Changes to a minibinder against a putative addiction module antidote protein

The target is a bacterial putative addiction module antidote protein.

Target sequence: MAKTYRTHEEATVEMFRKDPQLAADYLNSVLEDGDETDLMLALRTLSKAFGGVQEVARQADVNAHTLYRTLSEKGNPELKTLSAILKAMGMRLAIQPLSPQGQHQAHT

Starting binder sequence: EIIYIEVKDEDDNDYFYIFIIRNKDGKREYIIVDKDDKMYFYRNGELIYDIPKNKKGKILYLLAKGKITSKEDVEKIIKEQ

A model of the two together, with the target as the first chain:
């Protein structure tokens, strides 16, 4: 047996290539606990599983230089750009209501 | 945060990832992901949890953020709704 070293990101990218649902679950966890910076960086990581930023840019019909900047910690994409990036990775935005746990108990 | 890939044959057909959570004070805690993407939590050489498929993404995210530092952190994630 041989041992090699990989970063957490490299291992994660390999897992995402094999299991797109895992990638979606990862992103949803980012949305639950992270901020917009965490989301942009997570999307950059996922793009590596889908051919990299240049391939995602090509599929989303956006300029690759613009996509690199969008997927940085200071990126702030327009909604249409975010939707196009997600579609290029086989995903779409989904809306869920917030779950106010005490509302039912406070019913009068 | 060093991750090992242990290759079990020379053709890279059998491997697993090791994510080290804690290795101090007599506590060796780590997460293993095998080639079939099954995820396990080990402590001191013993399998403690089989990580549910729907929790793997959250485990990976929180590992990346350094927010899993003990068995209790893993246990809490497994028991979430």
């Amino acid at each position: 047996m041989a041992k090699t070293y990989r970063t957490h990101e490299e291992a994660t990218v390999e897992m995402f290539r094999k299991d797109p649902q895992l990638a979606a679950d990862y992103l949803n966890s980012v949305l639950e606990d992270g901020d917009e910076t965490d989301l942009m960086l997570a999307l950059r990581t996922l793009s590596k599983a889908f051919g990299g930023v240049q391939e995602v840019a090509r599929q989303a019909d956006v300029n690759a230089h613009t996509l690199y900047r969008t997927l940085s910690e200071k990126g702030n994409p327009e909604l249409k750009t975010l939707s196009a990036i997600l579609k290029a990775m086989g995903m779409r935005l989904a809306i869920q209501p917030l779950s106010p746990q005490g509302q039912h108990q406070a019913h009068t | 945060e060093i991750i090992y890939i242990e290759v079990k044959d020379e053709d890279d057909n059998d491997y697993f990832y090791i994510f080290i959570i804690r290795n101090k004070d007599g506590k060796r805690e780590y997460i293993i992901v095998d080639k079939d993407d099954k995820m396990y939590f080990y402590r001191n050489g013993e399998l403690i949890y089989d990580i549910p498929k729907n929790k793997k993404g959250k485990i990976l995210y929180l590992l990346a953020k350094g927010k899993i530092t003990s068995k209790e952190d893993v246990e809490k994630i497994i028991k979430e709704q």

Nothing here rests on measurement; every structure and every effect on binding is predicted.

1. Gly57Ser adds a side chain where the binder's helix grazes target Leu22, Asp25, Tyr26 and Ser29. The variant is predicted to bind far less tightly than the parent, meaning the best design so far. No reliable pose emerges, probably because this close approach leaves no room even for serine.

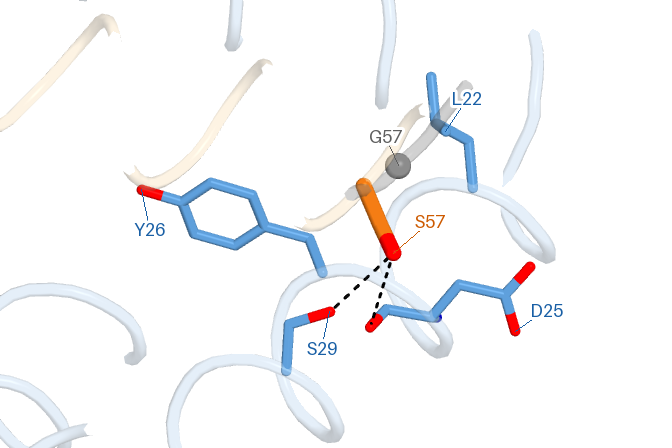
Gly57Ser, with the old residue in gray, the new in orange, and target Leu22, Asp25, Tyr26 and Ser29 in blue. In every panel, a dashed line is a polar contact in that particular model; the text goes by what most predictions agree on, which may be fewer bonds.

2. Lys65Tyr replaces a helix lysine that forms a salt bridge with target Asp38. Introduce it and you get a steep decline in predicted binding. The binder has no convincing placement, which suggests that a neutral, bulky ring cannot stand in for the flexible positive charge.

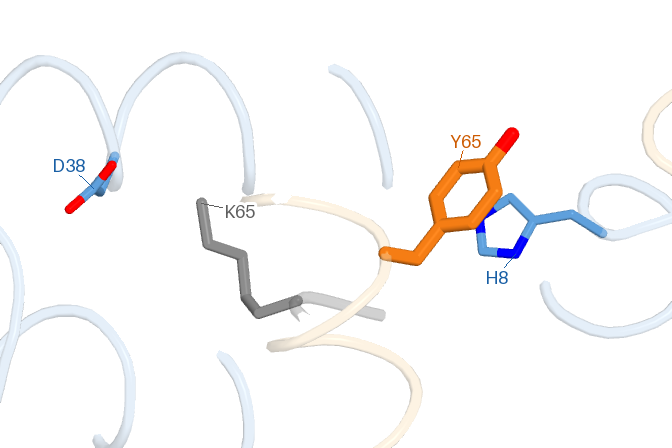
Lys65Tyr with target His8 and Asp38.

3. Ile5Val trims a residue in the binder's first strand that brushes target Lys3, Thr4 and Arg6. If it is applied, modelled binding goes up, so this variant becomes the parent. Val5 makes a backbone-to-backbone hydrogen bond with target Arg6 and rests against Arg6 and Ala11, while binder Lys35 loses its backbone hydrogen bond to target Lys18. The smaller side chain may let the two strands pair more closely.

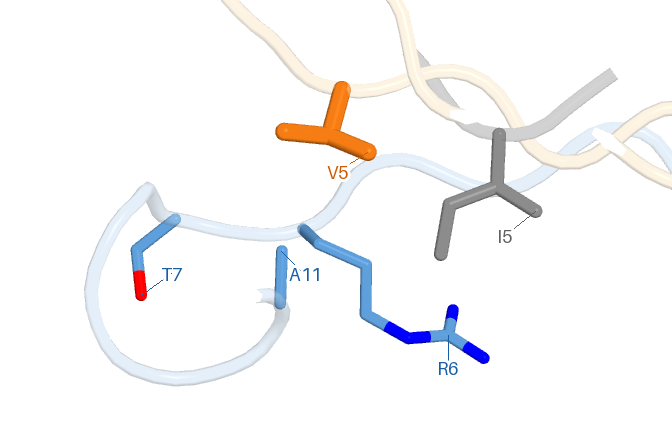
Ile5Val with target Arg6, Thr7 and Ala11, the old binder laid onto the new pose.

4. Glu6Ser/Leu60Asp/Ala64Ile alters the first strand, where Glu6 touches target Lys3, and the helix. There Ala64 meets target His8, while Leu60 makes a backbone hydrogen bond to His8 and nestles among target Met15, Leu22 and Tyr26. Computationally, the variant compares very unfavorably with the parent. It finds no dependable pose; a carboxylate in that hydrophobic patch is the likeliest cause, though this step cannot separate the changes.

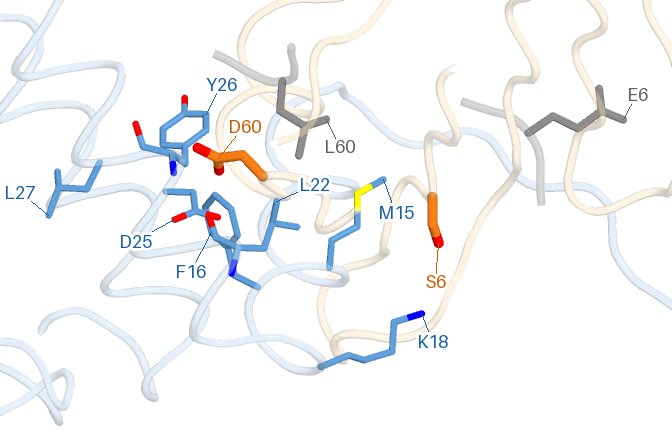
Leu60Asp and Glu6Ser laid onto the earlier pose, with target residues including Met15, Leu22 and Tyr26.

5. Lys35Asp/Lys56Val/Tyr61Ile changes a loop lysine skimming target Lys18, a helix lysine against target Leu22, and a helix tyrosine lying across target Tyr26, Ser29 and Val30. The predicted complex is much weaker than the parent's. Its geometry is uncertain, but isoleucine may cover the target helix less well than a broad ring, and either lysine change could contribute.

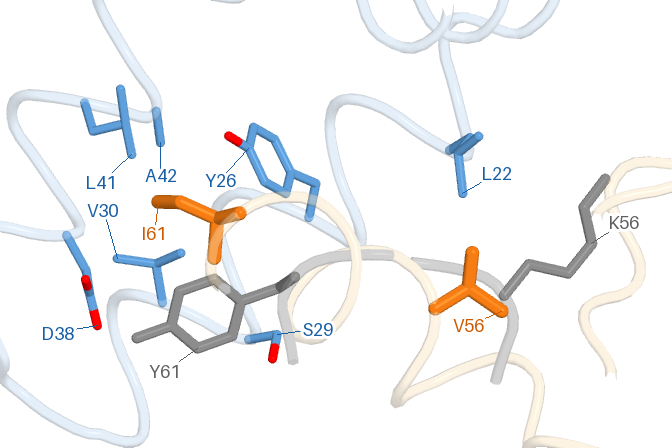
Tyr61Ile and Lys56Val with target residues including Leu22, Tyr26, Ser29 and Val30.

6. Ile3Asp puts a charge at a first-strand position that has no persistent target contact in this parent. Make the change and you get essentially no shift in predicted binding, so Ile3 stays. Asp3 also remains clear of the target, which presumably explains the tolerance; elsewhere, binder Leu63 settles against target His8.

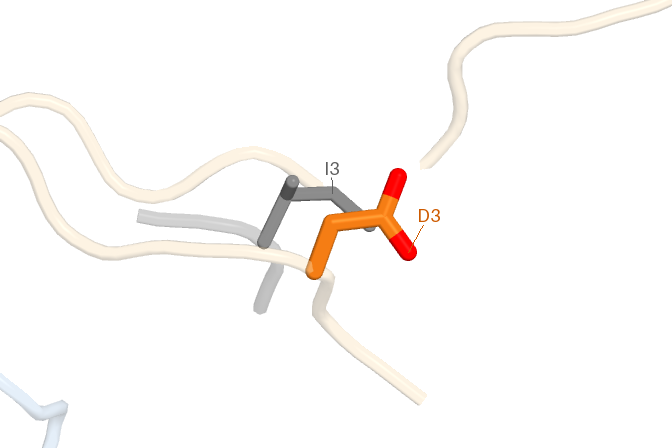
Ile3Asp, with no target residue near enough to draw.

7. Asp9Leu/Lys35Arg/Tyr61Ala changes two loop residues, Asp9 against target Met1 and Lys35 just reaching target Lys18, along with the tyrosine covering target Tyr26, Ser29 and Val30. With these applied, computed binding drops sharply. No trustworthy pose remains. Loss of the Tyr61 ring is a plausible cause shared with step 5, although both steps also change Lys35.

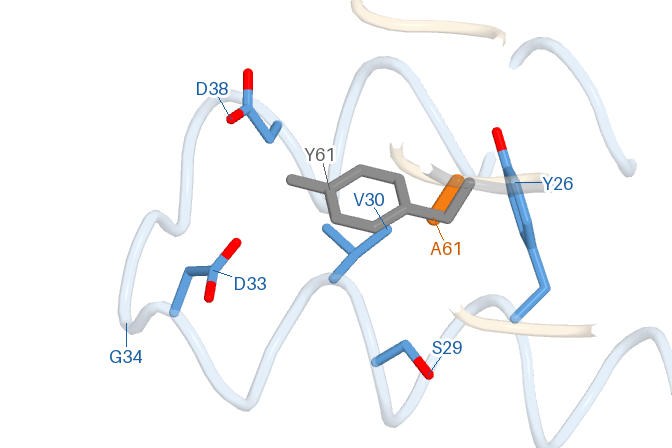
Tyr61Ala with target residues including Tyr26, Ser29 and Val30.

8. Val7Ser/Leu62His/Leu63Asn makes three hydrophobic residues polar. First-strand Val7 pairs its backbone with target Thr4 and leans on target Arg6, while helix residues Leu62 and Leu63 graze target Asp33 and His8, respectively. In the calculation, this binder fares far worse than the parent. It cannot be placed with confidence, perhaps because these side chains support the binder's own fold as well as the strand pairing.

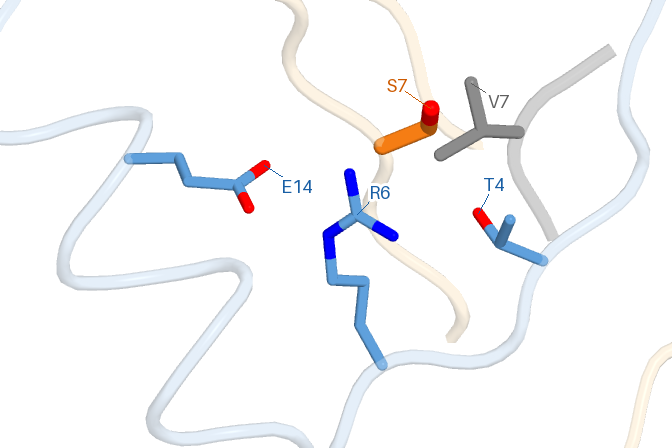
Val7Ser laid onto the earlier pose, with target Thr4, Arg6 and Glu14.

9. Glu6Leu/Phe19Asn/Lys58Leu replaces the glutamate beside target Lys3, a second-strand ring against target His8 and Met15, and a helix lysine that touches target Ser29 and pairs with target Asp33. The variant is expected to bind far less tightly than the parent. There is no reliable pose to inspect; losing the aromatic packing, the salt bridge or both could be responsible.

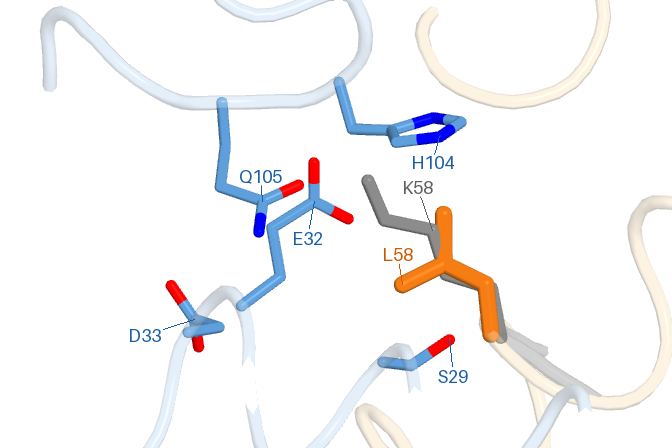
Lys58Leu with target residues including Ser29, Glu32 and Asp33.

10. Lys53Ser shortens a helix residue that has no consistent target contact at this stage. Introduce it and predicted binding hardly moves, so the parent stands. Ser53 only brushes target Asp25, so little seems to be gained or lost.

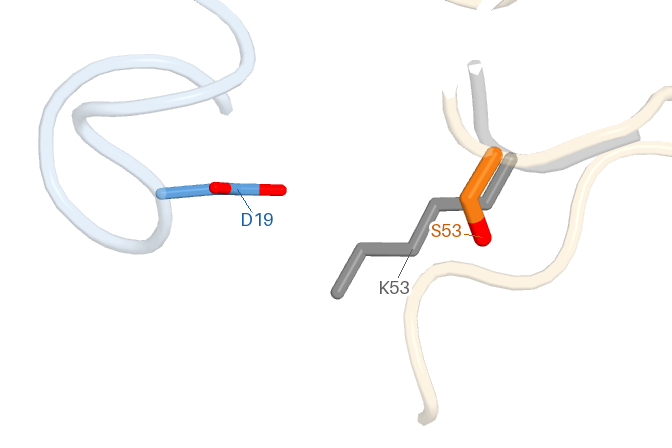
Lys53Ser with target Asp19.

11. Leu62Tyr replaces the helix leucine that just reaches target Asp33. If this change is made, computed binding rises, and it is carried forward. Tyr62 lies against Asp33 and hydrogen-bonds to it; binder Lys65 gains packing with target Asp38, while binder Ala64 eases off target His8. The benefit probably comes from a hydroxyl that can engage the aspartate as leucine cannot.

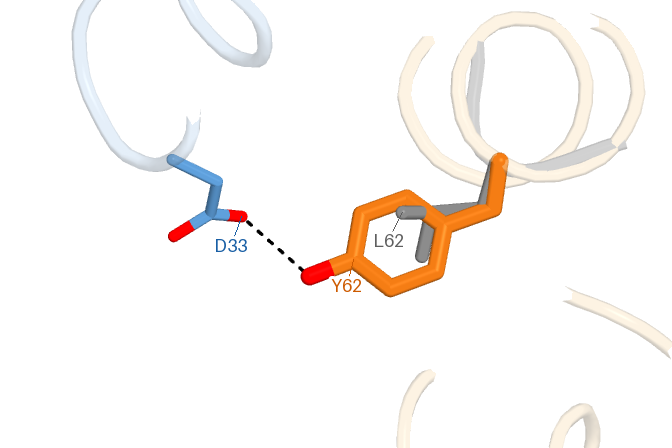
Leu62Tyr with target Asp33.

12. Leu60Ala cuts back the helix leucine that sits among target Met15, Leu22 and Tyr26 and makes a backbone hydrogen bond to target His8. Computationally, the variant compares very poorly with the parent. No well-defined complex remains. Alanine keeps the same backbone, so lost hydrophobic bulk is the likely reason, consistent with step 4.

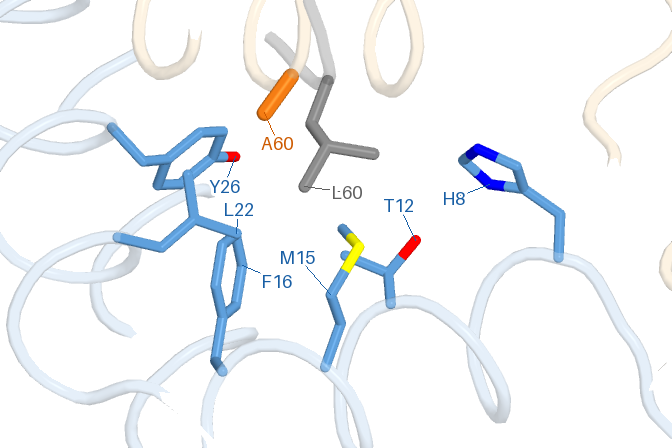
Leu60Ala with target residues including His8, Met15, Leu22 and Tyr26.

13. Asp37Gln/Lys56Gln/Ala64Lys changes a fourth-strand aspartate salt-bridged to target Lys18, the helix lysine on target Leu22, and the alanine lightly touching target His8 and Tyr26. The predicted complex is tighter than the parent's, and all three changes are kept. Gln37 hydrogen-bonds to the backbone of target Met15 and contacts Met15 and Lys18, Gln56 only skims Leu22, and Lys64 lies against His8. Binder Lys53 also gains a salt bridge to target Asp19, and binder Leu60 reaches target Thr12. The binder may be seated better overall, but no single change can take the credit.

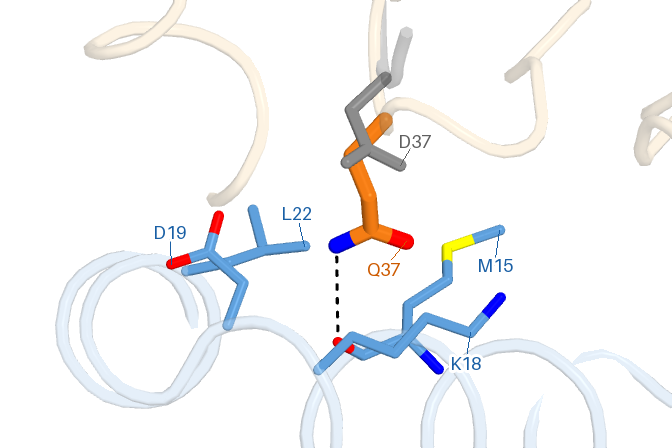
Asp37Gln with target Met15, Lys18, Asp19 and Leu22.

14. Gln37Gly removes the side chain that now engages target Met15 and Lys18. Introduce it and you get no real shift in modelled binding, so the parent keeps Gln37. Glycine makes no lasting target contact, which suggests that the glutamine's contacts are not what drives the gain in step 13.

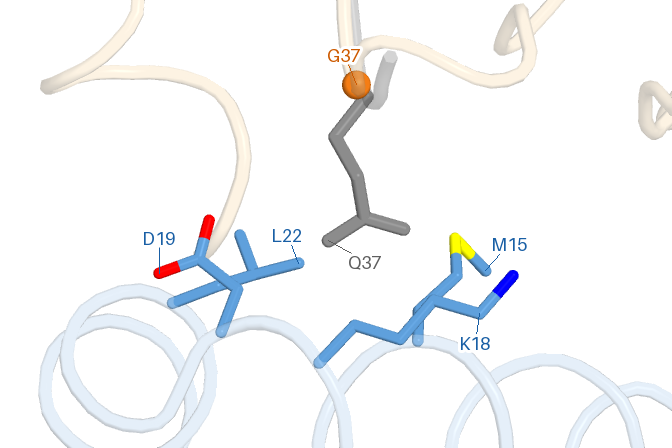
Gln37Gly with target Met15, Lys18, Asp19 and Leu22.

15. Lys64His swaps the helix lysine lying against target His8 for a ring. If it is applied, predicted binding goes down, and Lys64 stays. His64 still touches His8, but binder Leu60 loses its backbone hydrogen bond to that residue and its contact with target Thr12, and binder Tyr15 loses its hydrogen bond to target Lys18. The stiffer ring may nudge the interface out of alignment.

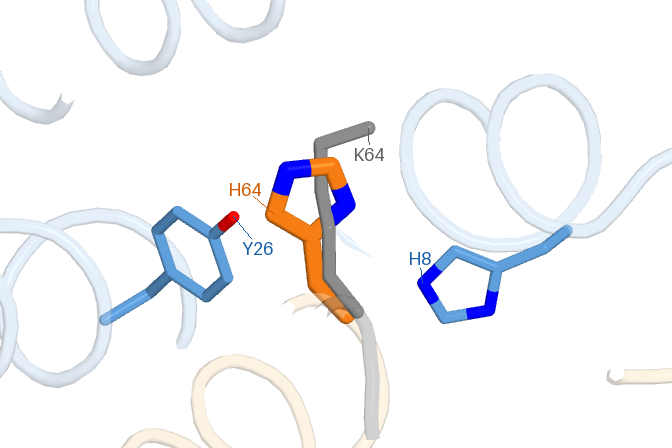
Lys64His with target His8 and Tyr26.

16. Ile3Lys changes a first-strand residue that, in this parent, pairs its backbone with target Arg6 and contacts target Arg6, His8 and Ala11. Computationally, the variant binds comparably to the parent, which is retained. Lys3 holds no stable target contact, so the contacts do not explain why the change costs so little.

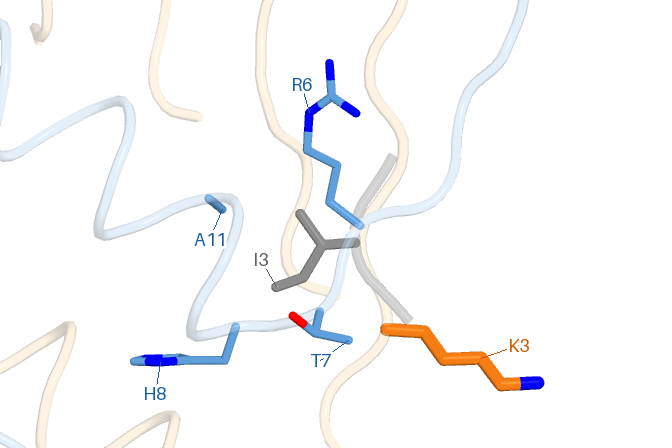
Ile3Lys with target Arg6, Thr7, His8 and Ala11.

The best design is the one from step 13. It carries Ile5Val/Asp37Gln/Lys56Gln/Leu62Tyr/Ala64Lys, has a confidently modelled interface, and is predicted to bind far better than the start.

Final binder sequence: EIIYVEVKDEDDNDYFYIFIIRNKDGKREYIIVDKDQKMYFYRNGELIYDIPKNKQGKILYYLKKGKITSKEDVEKIIKEQ

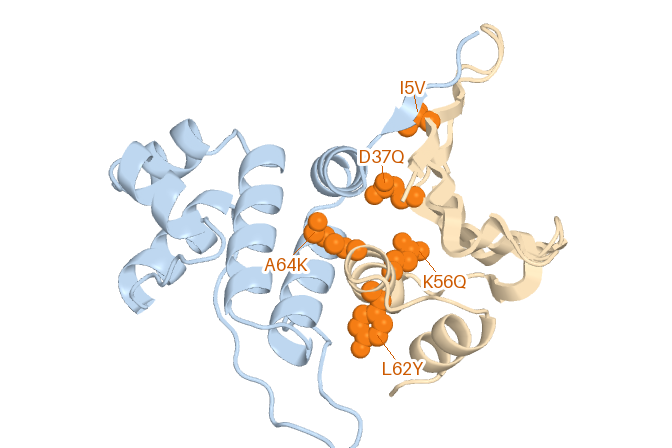
The final complex, with the target in pale blue, the binder in pale orange and side chains that differ from the start as orange spheres.

The predictions favor a hydrophobic center against the target's helices. Binder position 60 needs leucine-like bulk against target Met15, Leu22 and Tyr26, with glycine at 57 where the helices approach closely. Aromatic rings at binder positions 19 and 61 also appear valuable, though neither is changed alone. Beside this center, the target's acids favor positive charges and hydrogen-bond donors: binder Lys65 for Asp38, and binder Tyr62, probably with Lys58, for Asp33.

Along the binder's first strand, valine is preferred to isoleucine at position 5, although the pairing register is uncertain: Val5 partners target Arg6 in step 3 and target Thr4 in the final design. Against target His8, lysine at binder position 64 is preferred to histidine. Binder positions 3, 37 and 53 tolerate the changes tried, though 53 is tested only before its salt bridge appears. Above all, the predictions argue against shrinking or charging Leu60, enlarging Gly57, or trading the charge of Lys65 for a ring.